Scientist: The target is a beta-lactamase from Helicobacter pylori, with this sequence: MAEPNPEELVDLGVKSIEAKDYIQAKKYFEKACDLKYGGGCGNLGVLYQKGEVVEKDLTKAAYFYSKACELKEGVGCKRLWSLYYYRYCSVR

The starting design is an 85-residue minibinder: DEEFFNEEELEGVDPQYVVPFRVLVAMAETEEQKEFVKVMAIEQFSEEQIKALIKFYEKLLKKHPNSPLLKKAISILKEALKELQ

Predicted structure:
């Protein structure tokens, strides 16, 4: 049986979120990110930022957004900047 | 070639903090962006960790002397260290 390609893995992850199966969603996004698909890394970062699967972890969110950004996923780059700049701007 | 970053070889600093810093440095083009990356480094790293990062990147710079990313990272970290001292 052919394994889902990384784009299909992200689609399966999104469908898992719609079904409220966040553990399965995390699994699909992790696999896609391990296959160097930036969309998988970026979605994994969102799960950590929102705390839907595990306790909210902004350090892990930043880490996975940075992986997405390195893989040329522009949304990942934007989210990484937003995560740090808005945090500092809200304090100042 | 920037694939030579082996942050797991760096002792005393968690790669989960270093990789985002490096990526932010790579994206910082304006002086304002560099200033924010410097402030982020001060918030996330101790003085000792900043010293360790500078030594780590200086070691890499010896192997890759024309890397603009390494030069930019070192410059930002040295400014952060100066503010902490």
């Amino acid at each position: 049986m052919a394994e889902p390609n990384p784009e299909e893995l992200v689609d399966l992850g999104v469908k898992s979120i719609e079904a409220k199966d966040y553990i399965q969603a995390k699994k699909y996004f992790e696999k896609a990110c391990d296959l160097k698909y930036g969309g998988g890394c970026g979605n994994l970062g969102v799960l950590y930022q929102k705390g839907e699967v595990v306790e909210k972890d902004l350090t892990k969110a930043a880490y996975f957004y940075s992986k997405a950004c390195e893989l040329k996923e522009g949304v990942g780059c934007k989210r990484l900047w937003s995560l740090y700049y808005y945090r500092y701007c809200s304090v100042r | 070639d920037e694939e030579f970053f082996n942050e797991e070889e760096l002792e005393g600093v968690d790669p989960q903090y270093v990789v985002p810093f490096r990526v932010l440095v790579a994206m910082a083009e304006t002086e304002e962006q560099k200033e924010f990356v410097k402030v982020m480094a001060i918030e996330q790293f101790s003085e000792e960790q900043i010293k360790a990062l500078i030594k780590f990147y200086e070691k890499l710079l010896k192997k890759h002397p024309n890397s603009p990313l390494l030069k930019k990272a070192i410059s930002i970290l040295k400014e952060a260290l100066k503010e902490l001292q």

How does it sit?

Colleague: Every structure and outcome here is a computed prediction, plausible but untested by experiment. The binder lays its first two helices against a helical face of the target. On helix 1, Q16 and V19 meet target Y63, P20 meets target A62 and S66, and V23, L24 and M27 cover a largely hydrophobic patch including target C69, C77, L80 and W81. Binder R22 pairs with target E70. Helix 2 faces the target's aromatic W81, Y84, Y85 and Y88.

Scientist: Binder M40, on helix 2, rests against target Y84. What does M40W do?

Colleague: The predicted effect is neutral, so the starting design remains the running best. Tryptophan still meets Y84, but binder L24 loses its contact with that ring, perhaps offsetting any gain.

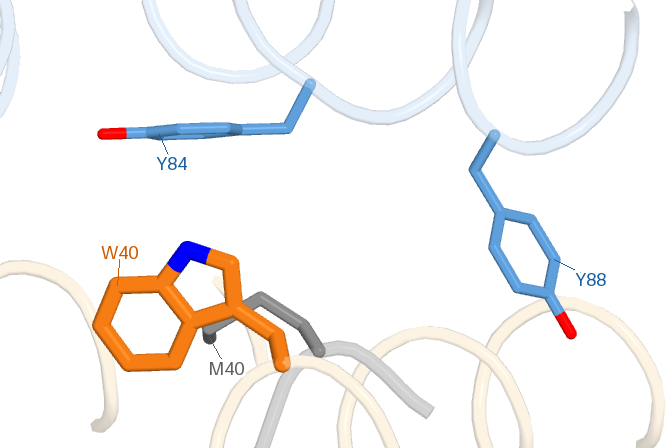
M40W beside target Y84 and Y88, with the old side chain in gray, the new one in orange and target residues in blue. Throughout, dashed lines are the polar contacts of just the one model drawn; the text counts only contacts that most of the models share.

Scientist: How about R22F/E43I? R22 has its salt bridge to target E70, while E43, on helix 2, makes no lasting contact.

Colleague: This mutant is expected to be a far weaker binder, and it has no reliable docked position from which to read contacts. Losing the salt bridge is a plausible cause, but the two mutations aren't separated.

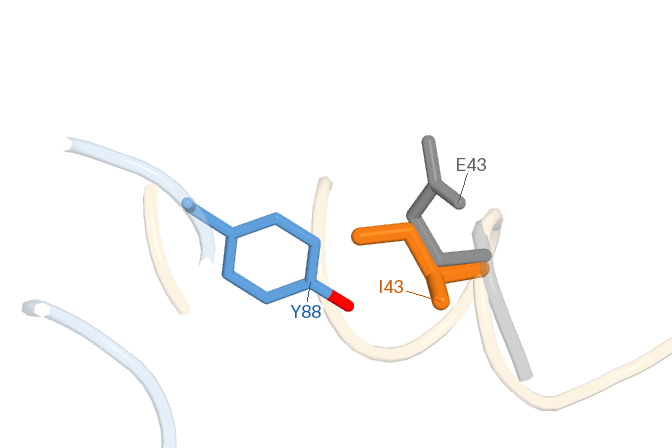
E43I near target Y88, with the mutant overlaid on the earlier design's pose.

Scientist: In D1S/Y17K, the terminal D1 has no regular partner, and Y17, on helix 1, lies against target T59.

Colleague: The predicted effect is strongly positive, making this the running best. S1 stays free, K17 still meets T59, and binder P20 gains contact with target Y63. Helix 1 may seat better, though those small shifts hardly explain so large a gain, and neither mutation can take sole credit.

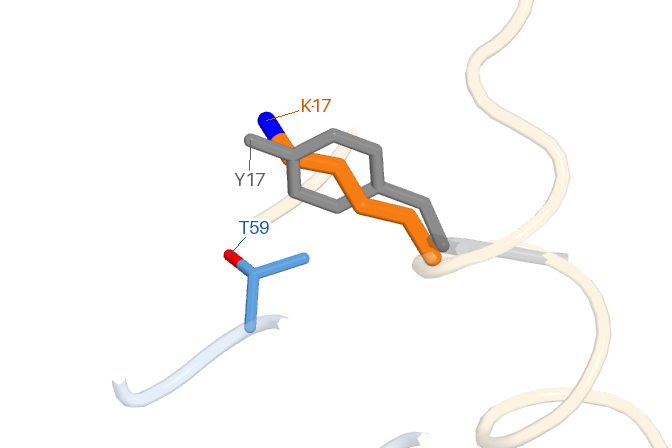
Y17K beside target T59.

Scientist: And K17N, at that same contact with target T59?

Colleague: Expect a weaker binder than the running best. Asparagine only grazes T59, probably because it lacks lysine's reach. Length can't be everything, since tyrosine also reached, so the positive charge may matter too.

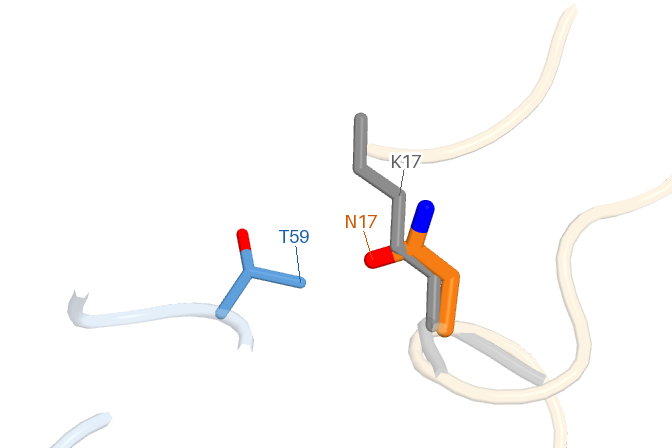
K17N beside target T59.

Scientist: On helix 2, F36 now nestles among target W81, Y84, Y85 and Y88. What about F36V?

Colleague: Its predicted effect is positive, and it joins D1S/Y17K in the running best. Valine keeps all those partners, although binder Q44 loses touch with target Y84. A compact hydrophobic group may fit between the rings with less crowding.

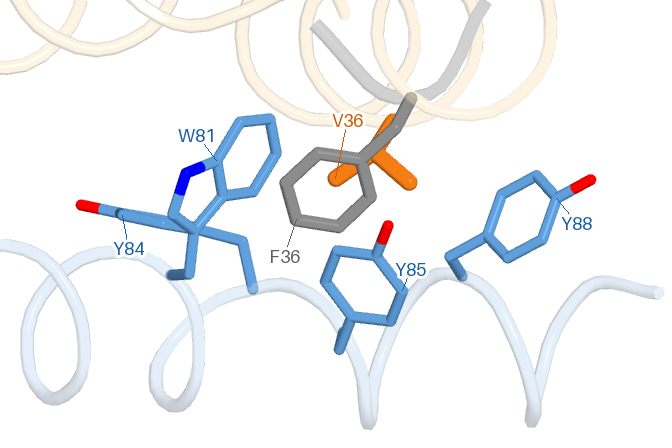
F36V among target W81, Y84, Y85 and Y88.

Scientist: Take S1H/P20V. S1 now just brushes target E70, and P20, on helix 1, sits against target A62, Y63 and S66.

Colleague: That is expected to be a weaker binder. H1 has no regular partner, V20 trades S66 for target Y84, and binder E32 picks up target Y88. Proline's compact ring may seat the helix better, but the histidine could share the blame.

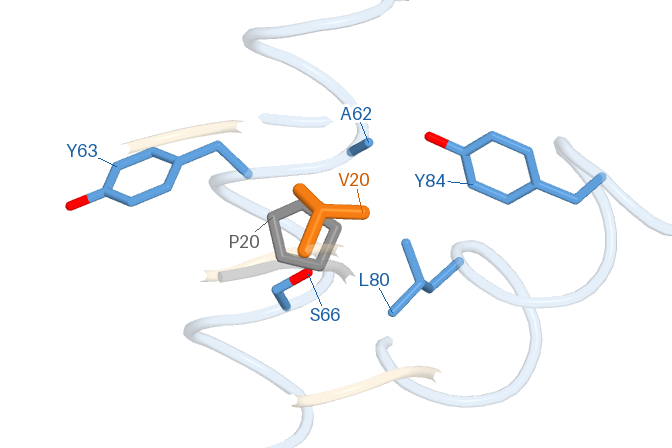
P20V with target A62, Y63, S66, L80 and Y84.

Scientist: S46 is in a binder loop, clear of the target. Does S46N matter?

Colleague: No real change is predicted. Asparagine is another small polar residue and stays clear as well.

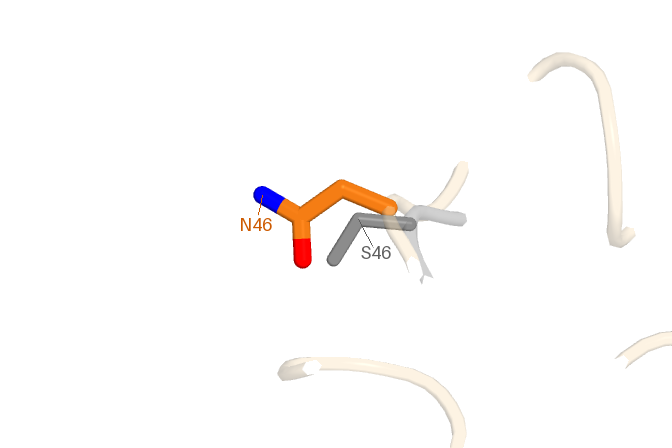
S46N, with no target residue close enough to show.

Scientist: What of Q16I/E35D? Q16, on helix 1, touches target Y63, and E35, on helix 2, has no consistent contact.

Colleague: Predicted binding is about level, so neither is kept. I16 reaches target T59 as well as Y63, and D35 lies against target Y88 and hydrogen-bonds to it. Added contacts needn't pay, possibly because these polar groups were already well satisfied by water.

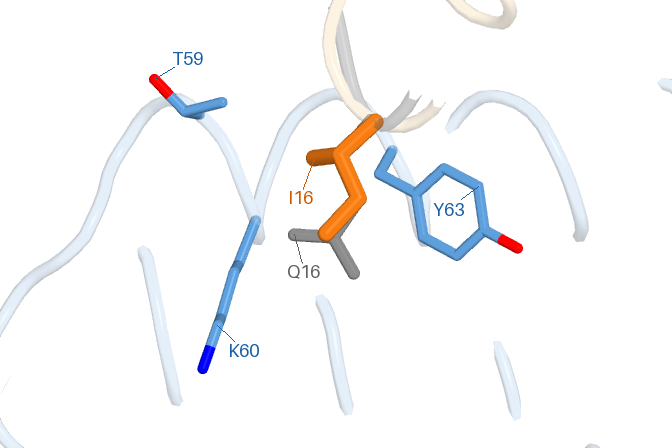
Q16I beside target T59, K60 and Y63.

Scientist: E9K/P68K changes a loop residue and one on helix 4, both away from the interface.

Colleague: The predicted effect is neutral. Neither lysine engages the target, so extra positive charge there seems to offer nothing.

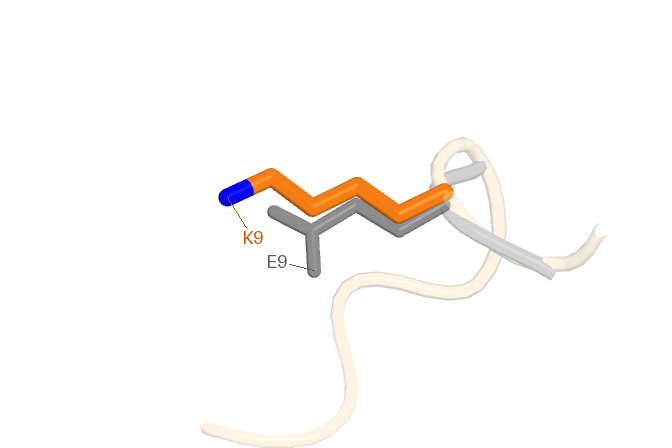
E9K, with no target residue nearby.

Scientist: And E8S, at the neighboring loop position, also out of contact?

Colleague: It leaves expected binding much as it was. Serine doesn't reach the target either, and the lost charge appears dispensable.

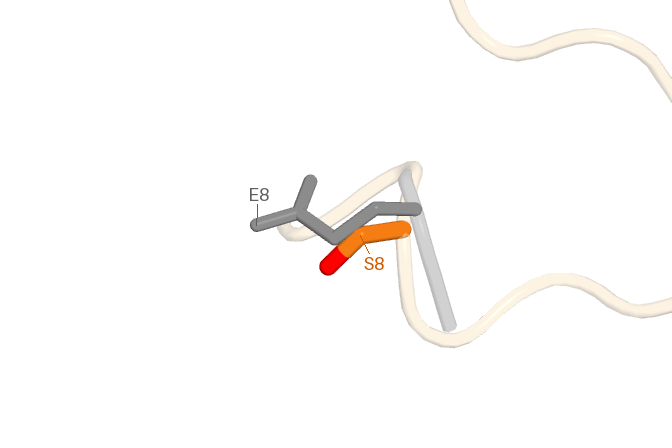
E8S, with no target residue in range.

Scientist: Consider L24Y/E43K. L24, on helix 1, lies against target L80, W81 and Y84, and in the running best E43 forms a salt bridge with target R87.

Colleague: The predicted effect is strongly negative. Y24 keeps leucine's partners and hydrogen-bonds to the backbone of L80. K43 loses the salt bridge and lies against target Y88, to which binder Q44 now hydrogen-bonds. Binder V36 loses target Y85, and binder V37 loses target W81. Tyrosine's bulk, repulsion between lysine and R87, or both may displace helix 2.

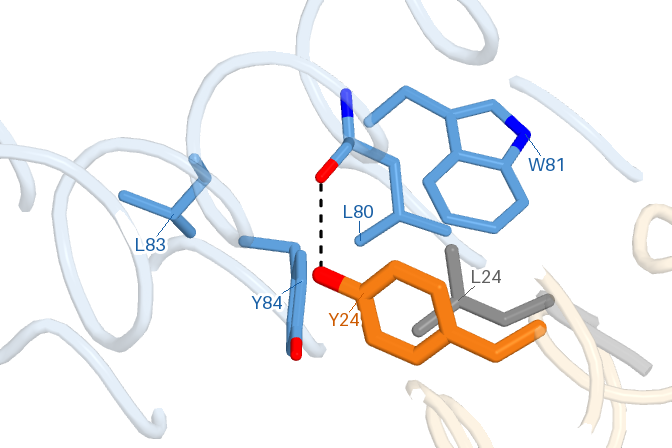
L24Y with target L80, W81, L83 and Y84.

Scientist: In F4N/L69V, neither the loop's F4 nor helix 4's L69 has a target partner. What happens?

Colleague: Essentially nothing, by the prediction. Both replacements stay off the interface, which probably explains the tolerance.

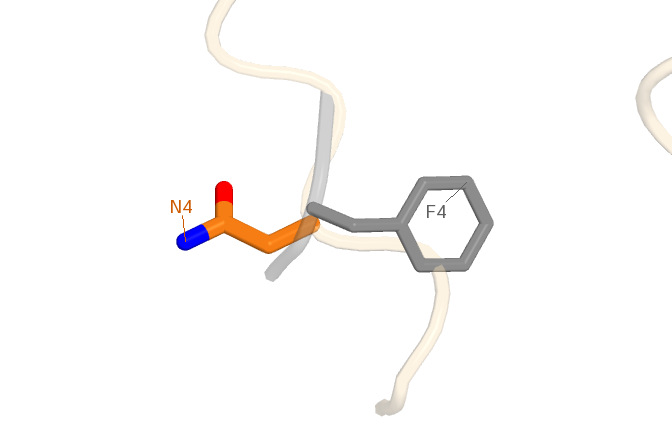
F4N, with no target residue close by.

Scientist: Back among target W81, Y84, Y85 and Y88, how does V36W fare?

Colleague: It is expected to be a weaker binder. Tryptophan holds on to Y85 alone. With valine favored over both phenylalanine and tryptophan, the likely reason is limited room between the target's rings.

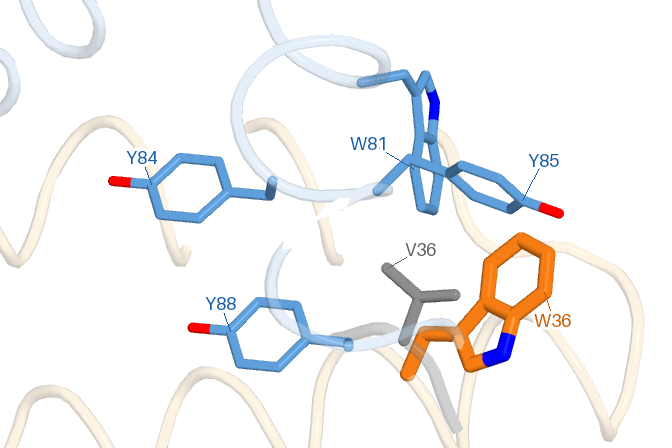
V36W with target W81, Y84, Y85 and Y88.

Scientist: E31, on helix 2, doesn't engage the target. What about E31P?

Colleague: The predicted effect is negligible, and proline makes no contact either. It can break a helix, but is often accepted near the start of one, as it seems to be here.

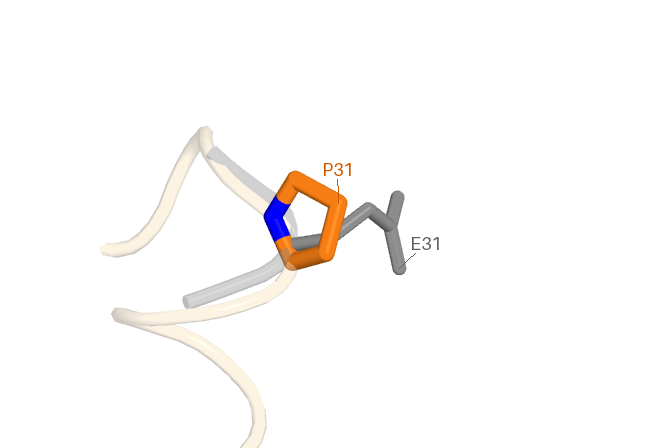
E31P, with no target residue near enough to draw.

Scientist: R22Y/E43K changes the binder's partners for target E70 and R87, respectively.

Colleague: A far weaker binder is expected. Both salt bridges disappear: Y22 finds no stable partner, and K43 only skims target V91. Binder V37 loses target W81 while binder A28 gains it, binder M40 meets target R87, and binder Q44 hydrogen-bonds to target Y84. That suggests the helices shift without their charge pairs, though each mutation's share is unknown.

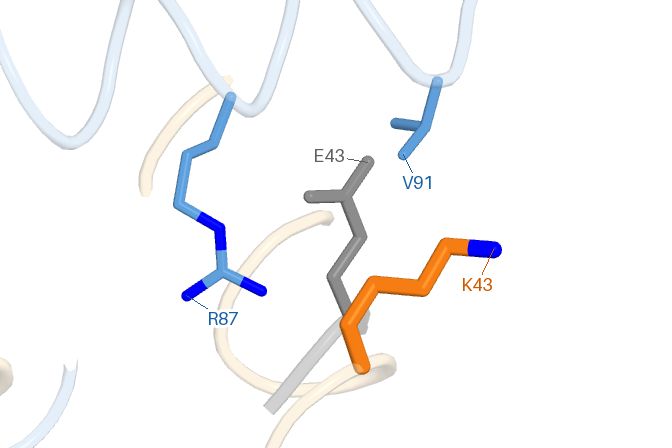
E43K near target R87 and V91.

Scientist: Does K55E do anything? K55 is on helix 3, away from the target.

Colleague: Predicted binding holds roughly steady. Glutamate is also out of contact, so this charge reversal seems harmless.

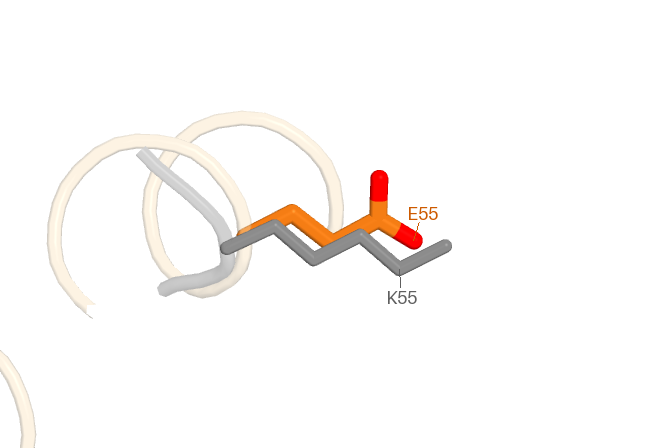
K55E, with no target residue within reach.

Scientist: And R22K alone, where arginine pairs with target E70?

Colleague: Here the predicted effect is negative. Lysine keeps the charge but makes only glancing contact with E70. Arginine's greater reach and broad guanidinium group probably secure the salt bridge, which also fits the losses in mutants carrying aromatics there.

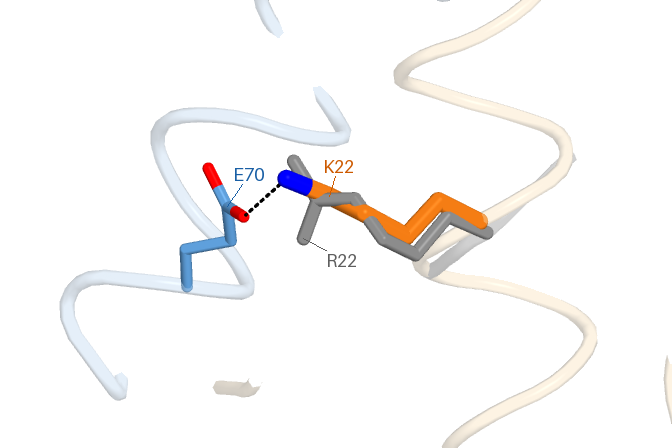
R22K beside target E70.

Scientist: E79, on helix 4, has no target partner. What does E79K give?

Colleague: No appreciable difference is predicted. The lysine also stays off the interface, and the running best stands.

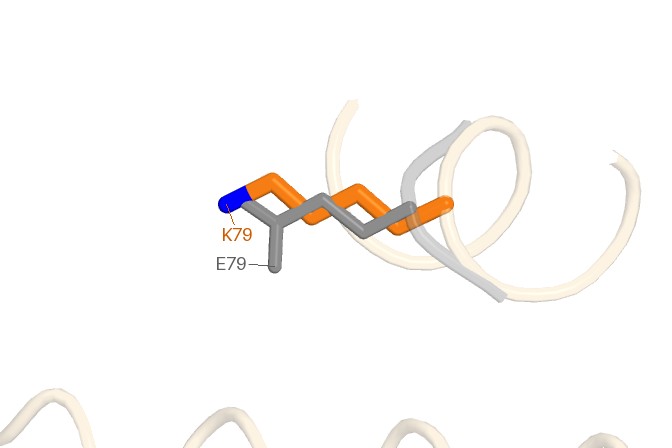
E79K, with no target residue in the vicinity.

Scientist: Which design comes out best overall?

Colleague: D1S/Y17K/F36V, which has a confidently modelled interface and is expected to be a far stronger binder than the starting design. Its sequence is: SEEFFNEEELEGVDPQKVVPFRVLVAMAETEEQKEVVKVMAIEQFSEEQIKALIKFYEKLLKKHPNSPLLKKAISILKEALKELQ

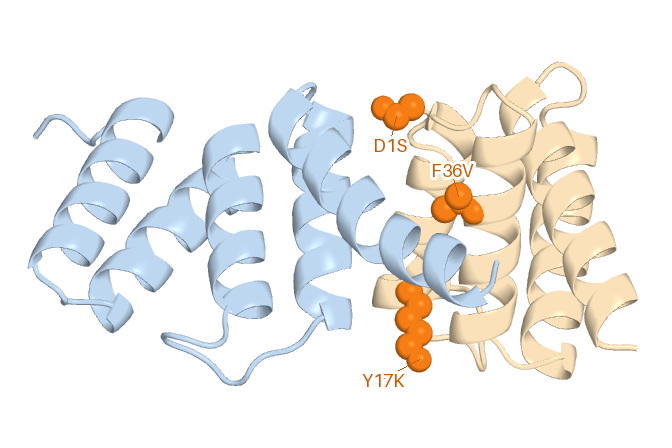
The whole final complex, with the target in pale blue, the binder in pale orange and side chains that differ from the start as orange spheres.

Scientist: So what does this target want from a binder?

Colleague: The predictions favor a hydrophobic center flanked by charge pairs. On helix 1, the best design uses V23, L24 and M27 to cover the patch around target C69, L80 and W81, with Q16, V19 and P20 around target Y63. Lysine is favored over asparagine at binder position 17, against target T59. On helix 2, position 36 prefers compact valine, while Q33, V37, V39 and M40 also meet the target's aromatic rings.

For the charge pairs, the predictions favor arginine specifically at binder position 22, facing target E70, and probably glutamate at 43, facing target R87, though that position never changes alone. They argue against large rings at 36 and, less certainly because those mutations come in pairs, against valine at 20, tyrosine at 24 and lysine at 43. Extra bulk at 40 and the substitutions confined to positions away from the interface bring no predicted gain.